The target was UPF0246 protein spr1405.

Target sequence: MKILIPTAKEMNTDLPSIEAIPLKPESQTVLDALALYSASQLESFYKVSAEKAAEEFQNIQALKRQTAQHYPALKLFDGLMYRNIKRDKLTEAEQDYLENHVFITSALYGVVPALSPMAPHRLDFLMKLKVAGKTLKSHWKAVYDEALKKEEVIFSLLSSEFETVFSKEIRAKMVTFKFMEDRGGQLKIHSTISKKARGAFLTALIENQVQTVGEARRLNFAGFVYREDLSQPQGLVFVKEV

Starting binder sequence: QSNWTEQEIMEIIIEIMIEILMELIDDLAEEGDEGNPEIIEILEEMQTALLQMLNELQDDDDDY

All structures and binding effects described here were computational predictions, not measurements.

## Step 1: D26Y and D60W

The binder was altered by D26Y and D60W, and its predicted grip on the target stayed about as it was. Asp26, in the first helix, had formed a salt bridge with the target's Arg171, whereas tyrosine only grazed Lys168. In the tail, Trp60 exchanged a bridge to target Lys195 for packing against Ser159 and Arg198. The binder shifted, and its Glu19 and Glu23 paired with Arg171 and Lys168, possibly offsetting the losses. The starting design remained the baseline.

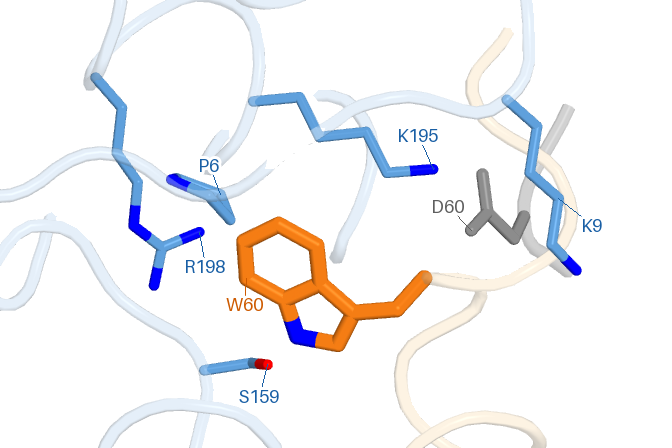
D60W near target Ser159, Lys195 and Arg198, with the old side chain in gray, the new one in orange and target residues in blue. Throughout, dashed lines are the polar contacts of just the one model drawn; only those that persist from model to model count as bonds in the text.

## Step 2: E15N and I18H

For the E15N and I18H variant, predicted binding persisted essentially unchanged. In the first helix, Glu15 had hydrogen-bonded to the target's Ser160, and Ile18 had brushed Ser160 and Thr164. The variant could not be placed reliably on the target, so its contacts offered no explanation. It was set aside.

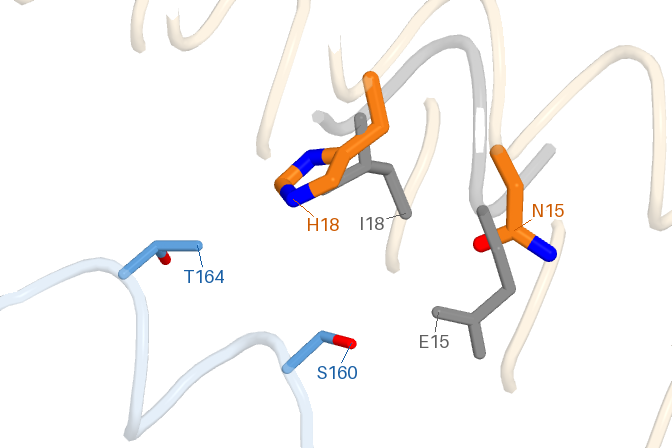
E15N and I18H with target Ser160 and Thr164.

## Step 3: A49D

Once A49D was in the sequence, predicted affinity was higher. Ala49, in the second helix, had made no lasting contact, but aspartate formed a salt bridge with the target's Lys128. The binder's Glu45 and Glu56 also gained bridges, to target Lys130 and Lys47. The benefit plausibly came from putting a negative charge at an unused position facing a lysine-rich loop. This variant became the baseline.

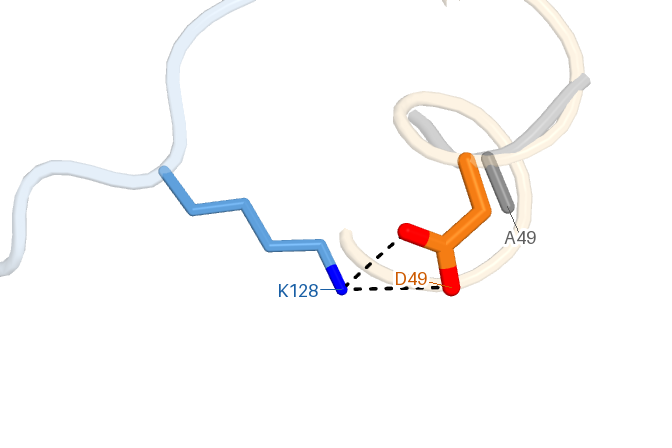
A49D with target Lys128.

## Step 4: E41N and L51F

E41N and L51F, when placed in the baseline, shifted predicted binding favorably. Both lay in the second helix. Asn41 kept the glutamate's contacts with the target's Thr135 and Ser138, but hydrogen-bonded to the backbone of Gly133 instead of Thr135. Leu51 had packed against target Ser160 and Glu161, and the broader phenylalanine ring also reached Thr164. Either change could have improved the fit, and both were carried forward.

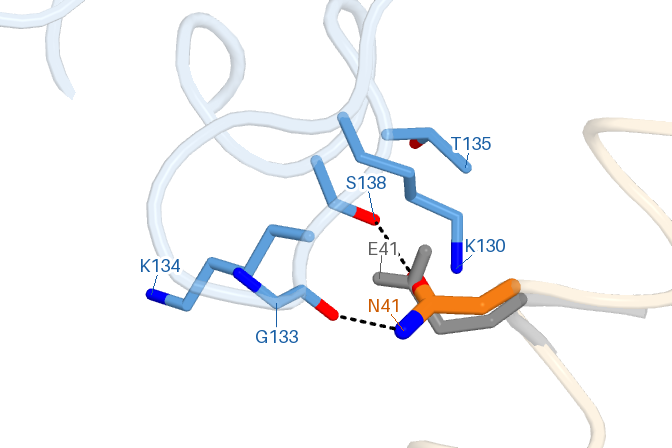
E41N with target Gly133, Lys134, Thr135 and Ser138.

## Step 5: E30F and D60L

The replacements E30F and D60L loosened the binder's modelled grip. Glu30, in the first helix, had paired with the target's Lys168, while phenylalanine found no stable partner. Leu60 rested against target Ser191 but could not reproduce the aspartate's bridge to Lys195. Losing two charge pairs was a likely cause, although their shares could not be separated. The baseline was retained.

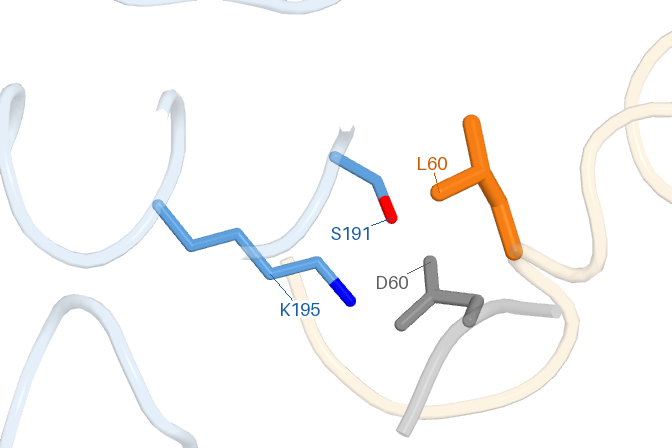
D60L with target Ser191 and Lys195.

## Step 6: E44Y and T48Q

For the E44Y and T48Q variant, binding to the target was predicted to deteriorate. In the second helix, Glu44 had hydrogen-bonded to the target's Thr135 and Ser138; tyrosine packed against these and Lys137 but made neither bond. Gln48 gained hydrogen bonds to the target backbone at Phe125 and Met127, yet gave up the threonine's packing on Leu126. The new contacts apparently did not repay the old, and the pair was dropped.

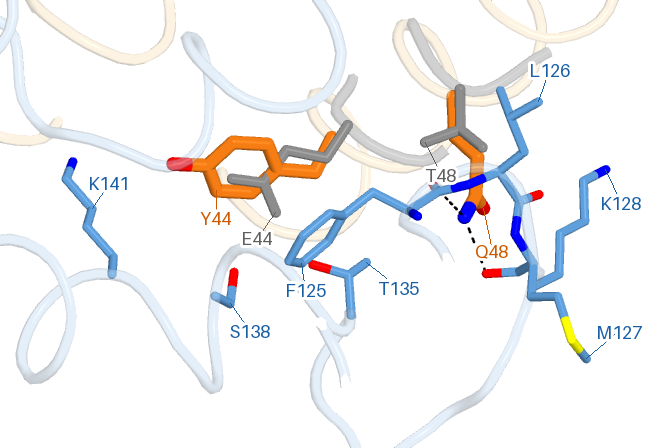
E44Y and T48Q with target Phe125, Leu126, Met127, Lys128, Thr135 and Ser138.

## Step 7: E44D

With E44D in the sequence, expected affinity was about the same. Although one carbon shorter, aspartate preserved both hydrogen bonds to the target's Thr135 and Ser138 and added packing against Lys137. Together with the preceding step, this suggested that the carboxylate mattered more than its exact reach. The baseline kept Glu44.

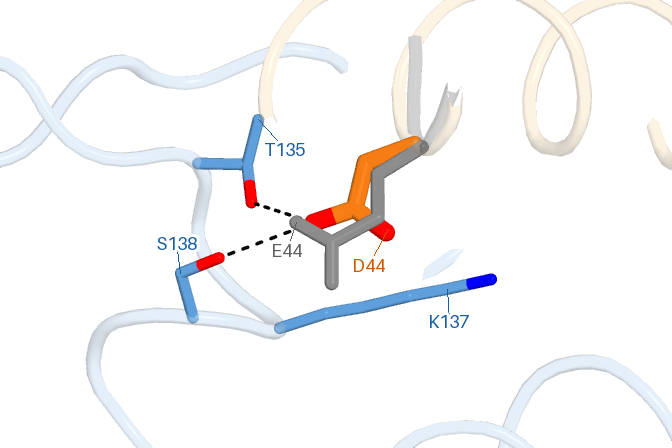
E44D with target Thr135, Lys137 and Ser138.

## Step 8: F51K

Placed in the baseline, F51K shifted predicted binding sharply for the worse. Lysine formed a salt bridge with the target's Glu161 and a hydrogen bond to Ser160, but lost the ring's contact with Thr164. The binder's Gln52 also lost its bond to the backbone of target Leu126. Since leucine and phenylalanine had both been accommodated, the site seemed to favor nonpolar bulk, and the new polar bonds may not have repaid the cost of stripping water from a charge. Phe51 was retained.

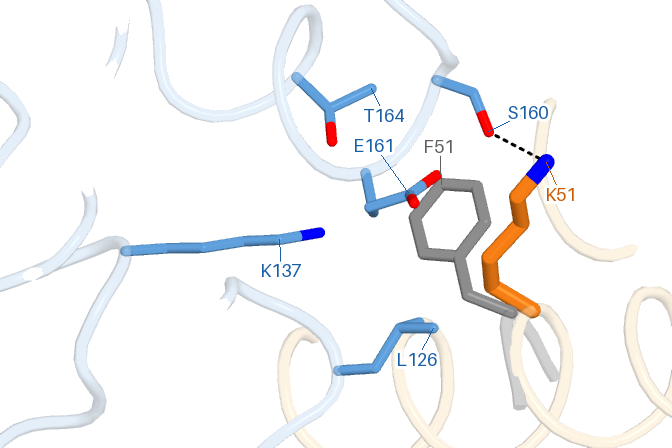
F51K with target Leu126, Ser160, Glu161 and Thr164.

## Step 9: D62E and Y64W

The tail was altered by D62E and Y64W, leaving the computed grip much as before. Asp62 had grazed the target's Lys9, and glutamate grazed Glu10. The terminal tyrosine had lightly touched target Arg83, and tryptophan was similarly marginal against Lys9 and Leu126. With so little contact either way, the larger side chains probably had little to contribute. Neither was adopted.

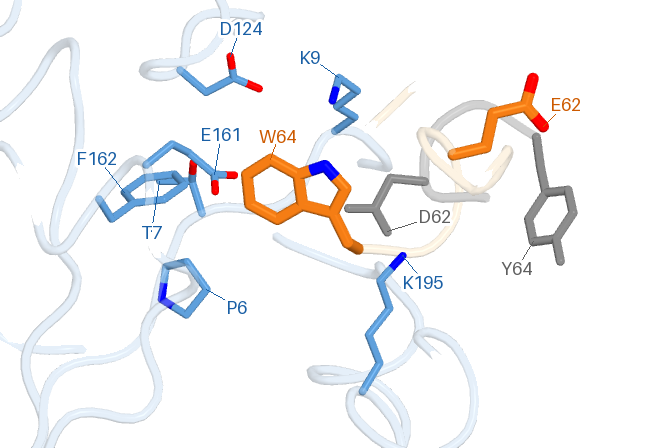
D62E and Y64W, with the old binder laid onto the new pose, near target Pro6, Lys9, Asp124 and Lys195.

## Step 10: E45D and D62G

For the E45D and D62G variant, predicted binding improved. Asp45, in the second helix, preserved the glutamate's packing on the target's Lys128 and its bridge to Lys130. Gly62 replaced a glancing contact with a hydrogen bond from its own backbone to target Lys9. Alongside it, the binder's Asp61 paired with Lys195 and Asp63 bonded to the backbone of Lys9. Glycine's flexibility may have let the tail settle, but neither replacement was tested alone. Both entered the baseline.

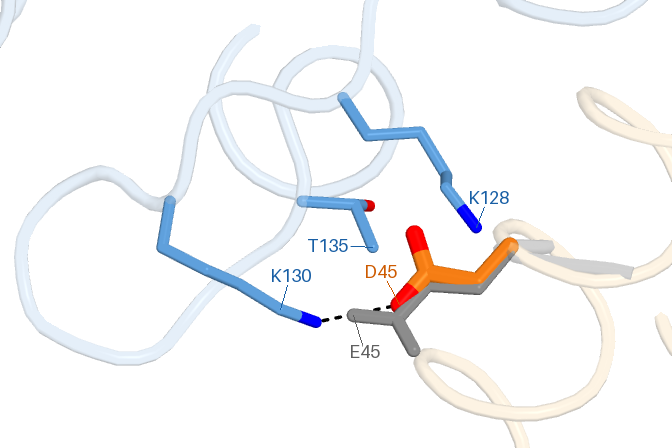
E45D with target Lys128, Lys130 and Thr135.

## Step 11: Q52I and N55Y

Once Q52I and N55Y were in the second helix, predicted affinity was essentially unchanged. Ile52 traded a hydrogen bond to the backbone of the target's Leu126 for packing against that residue. Asn55 had scarcely reached Leu126, whereas tyrosine packed against it and hydrogen-bonded to target Glu161. Meanwhile the binder's Tyr64 lost its own bond to Glu161, and Glu30 its bridge to Lys168, so gains and losses may have cancelled. The baseline stood.

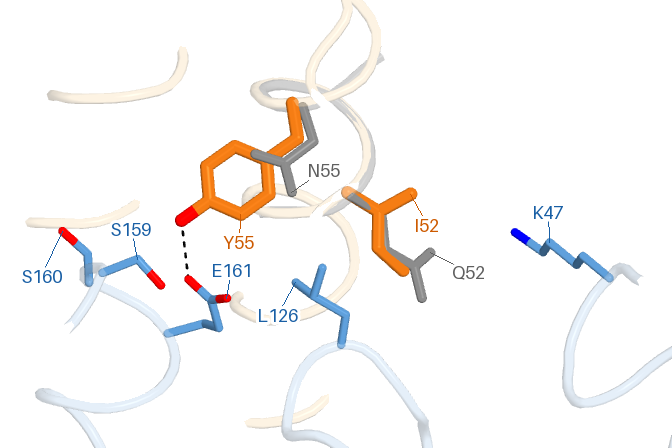
Q52I and N55Y with target Leu126, Ser160 and Glu161.

## Step 12: N41Q

Introduced into the baseline, N41Q left predicted binding about where it was. The longer amide kept the hydrogen bond to the target's Ser138, bonded to Thr135 in place of Gly133, and packed against Lys134. This loop evidently offered several comparable partners for a polar side chain. Asn41 stayed.

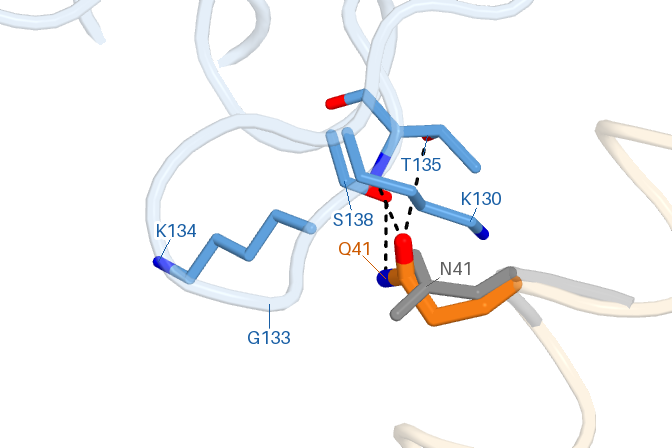
N41Q with target Gly133, Lys134, Thr135 and Ser138.

## Step 13: Q47H and T48Y

The binder was altered by Q47H and T48Y, and its predicted grip was greatly loosened. In the middle of the second helix, Gln47 had hydrogen-bonded to the target's Lys137 and packed on Thr164, while Thr48 lay against Leu126 and Lys128. No dependable bound arrangement emerged for the variant. Two rings may have crowded a closely fitted surface, but there were no contacts to confirm this. The pair was discarded.

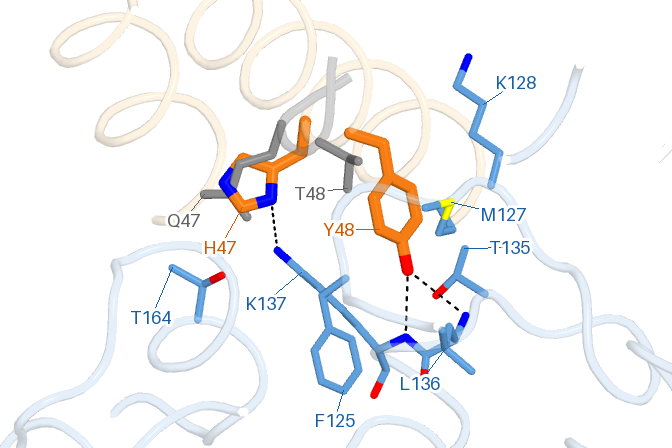
Q47H and T48Y with target Phe125, Lys128, Lys137 and Thr164.

## Step 14: T48D

For the T48D variant, modelled binding deteriorated. Aspartate still touched the target's Leu126 and formed a salt bridge with Lys137, but no longer packed on Lys128. The binder's Gln47 lost its hold on Lys137 and Thr164, and Gln52 its bond to Leu126. The new charge may thus have displaced a neighbor from an existing partner. Read with the glutamine and tyrosine variants, this pointed to a preference for a compact, uncharged residue, and Thr48 was kept.

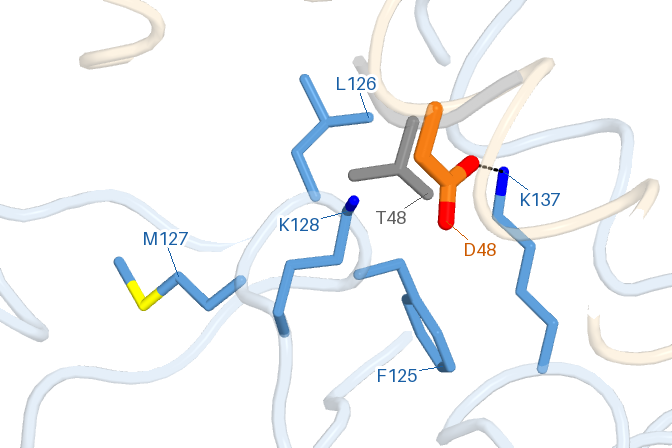
T48D with target Leu126, Lys128 and Lys137.

## Step 15: D26R and A29P

With D26R and A29P in the first helix, expected affinity was much lower. Arg26 forfeited the aspartate's bridge to the target's Arg171 and brought a positive charge close to Lys168, which also lost its pairing with the binder's Glu30. Ala29 had only brushed target Lys141, and proline made no persistent contact. Tyrosine at position 26 had been tolerated in step 1, so charge repulsion, distortion of the helix by proline, or both seemed likelier causes than the lost bridge alone. The baseline was unchanged.

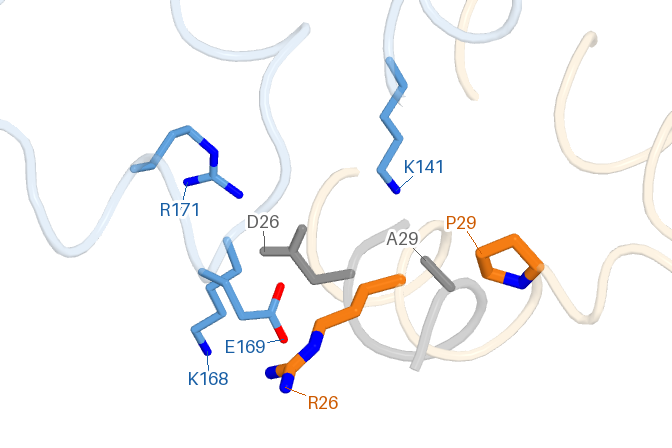
D26R and A29P with target Lys141, Lys168 and Arg171.

## Step 16: L24M and N55Y

L24M and N55Y, when placed in the baseline, left computed binding roughly where it was. Neither leucine nor methionine at position 24, in the first helix, engaged the target steadily. Tyr55 again packed against the target's Leu126 and hydrogen-bonded to Glu161, while the binder's Asn41 lost its bond to Ser138. As in step 11, the tyrosine's added contacts brought no net benefit, and the variant was not kept.

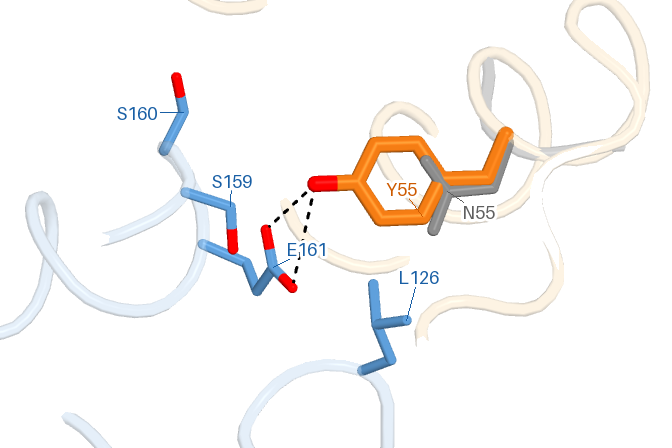
N55Y with target Leu126, Ser160 and Glu161.

## Step 17: D60N

The replacement D60N loosened the predicted grip on the target. Asparagine, similar in size but neutral, hydrogen-bonded to the target's Ser191 and lost the bridge to Lys195. The binder's Asp61 and Asp63 also lost their hydrogen bonds to target Lys9. The charge therefore appeared to help anchor the tail, consistent with step 5; the tolerated tryptophan of step 1 had come with a shifted pose and other new contacts. Asp60 was retained.

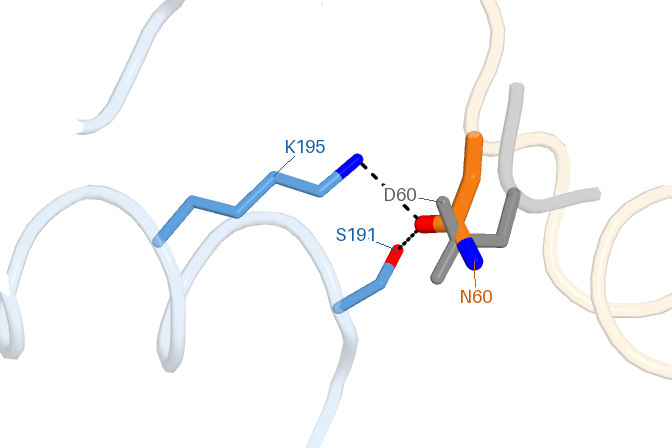
D60N with target Ser191 and Lys195.

## Step 18: L24M and Q52I

For the L24M and Q52I variant, predicted binding remained about the same. Met24, like leucine, had no regular partner on the target. Ile52 again replaced the glutamine's hydrogen bond to the backbone of target Leu126 with nonpolar packing, suggesting that the two ways of engaging this residue were of similar value. The baseline was kept.

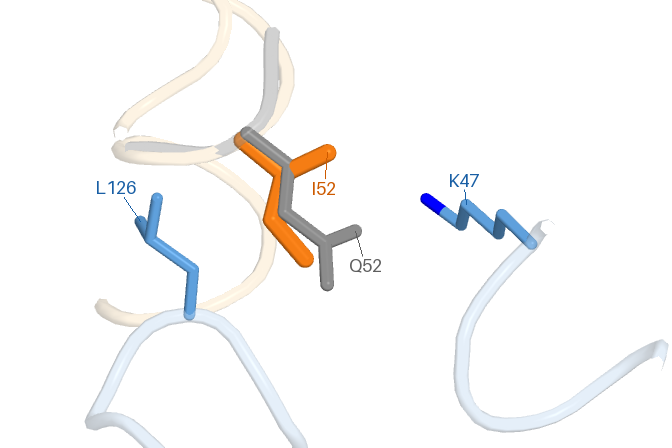
Q52I with target Lys47 and Leu126.

## The resulting design

The best design was that of step 10, carrying E41N, E45D, A49D, L51F and D62G. It was predicted to bind far better than the starting design, and its interface was modelled with confidence.

Final binder sequence: QSNWTEQEIMEIIIEIMIEILMELIDDLAEEGDEGNPEIINILEDMQTDLFQMLNELQDDDGDY

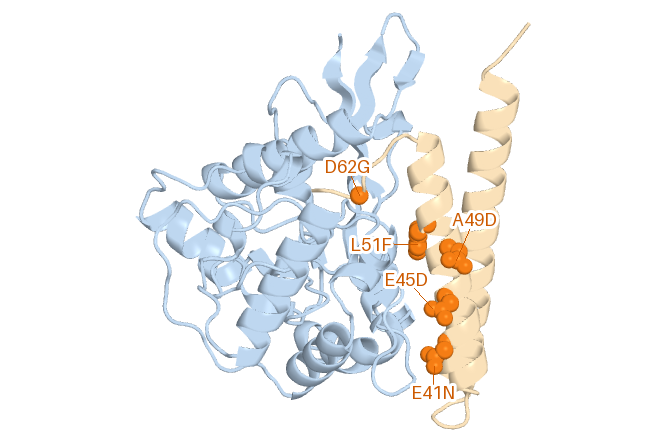
The final complex, with the target in pale blue, the binder in pale orange and side chains differing from the start as orange spheres.

The predictions favored a binder that met the target's basic residues with acidic ones: Asp45 and Asp49 opposite Lys130 and Lys128, Asp26 and Glu30 opposite Arg171 and Lys168, and Asp60 and Asp61 opposite Lys195. Single replacements supported this directly at positions 49 and 60. In the second helix, they favored a polar residue at 41 and a carboxylate at 44 for the target's Thr135 and Ser138, Gln47 beside Lys137, a compact threonine at 48 against Leu126, and a large nonpolar residue at 51 against Ser160 and Glu161. The favored tail contained Gly62 and lay along target Lys9, with Tyr64 bonding to the backbone from Leu80 to Tyr82. Binder positions 24, 52 and 55 tolerated the replacements tried.

The predictions disfavored lysine at 51, aspartate at 48 and asparagine at 60, even though each formed a new polar bond. On the evidence of paired replacements only, they also argued against larger side chains at 44, 47 and 48, a hydrophobic residue at 30, arginine facing the target's Lys168, and proline within the first helix.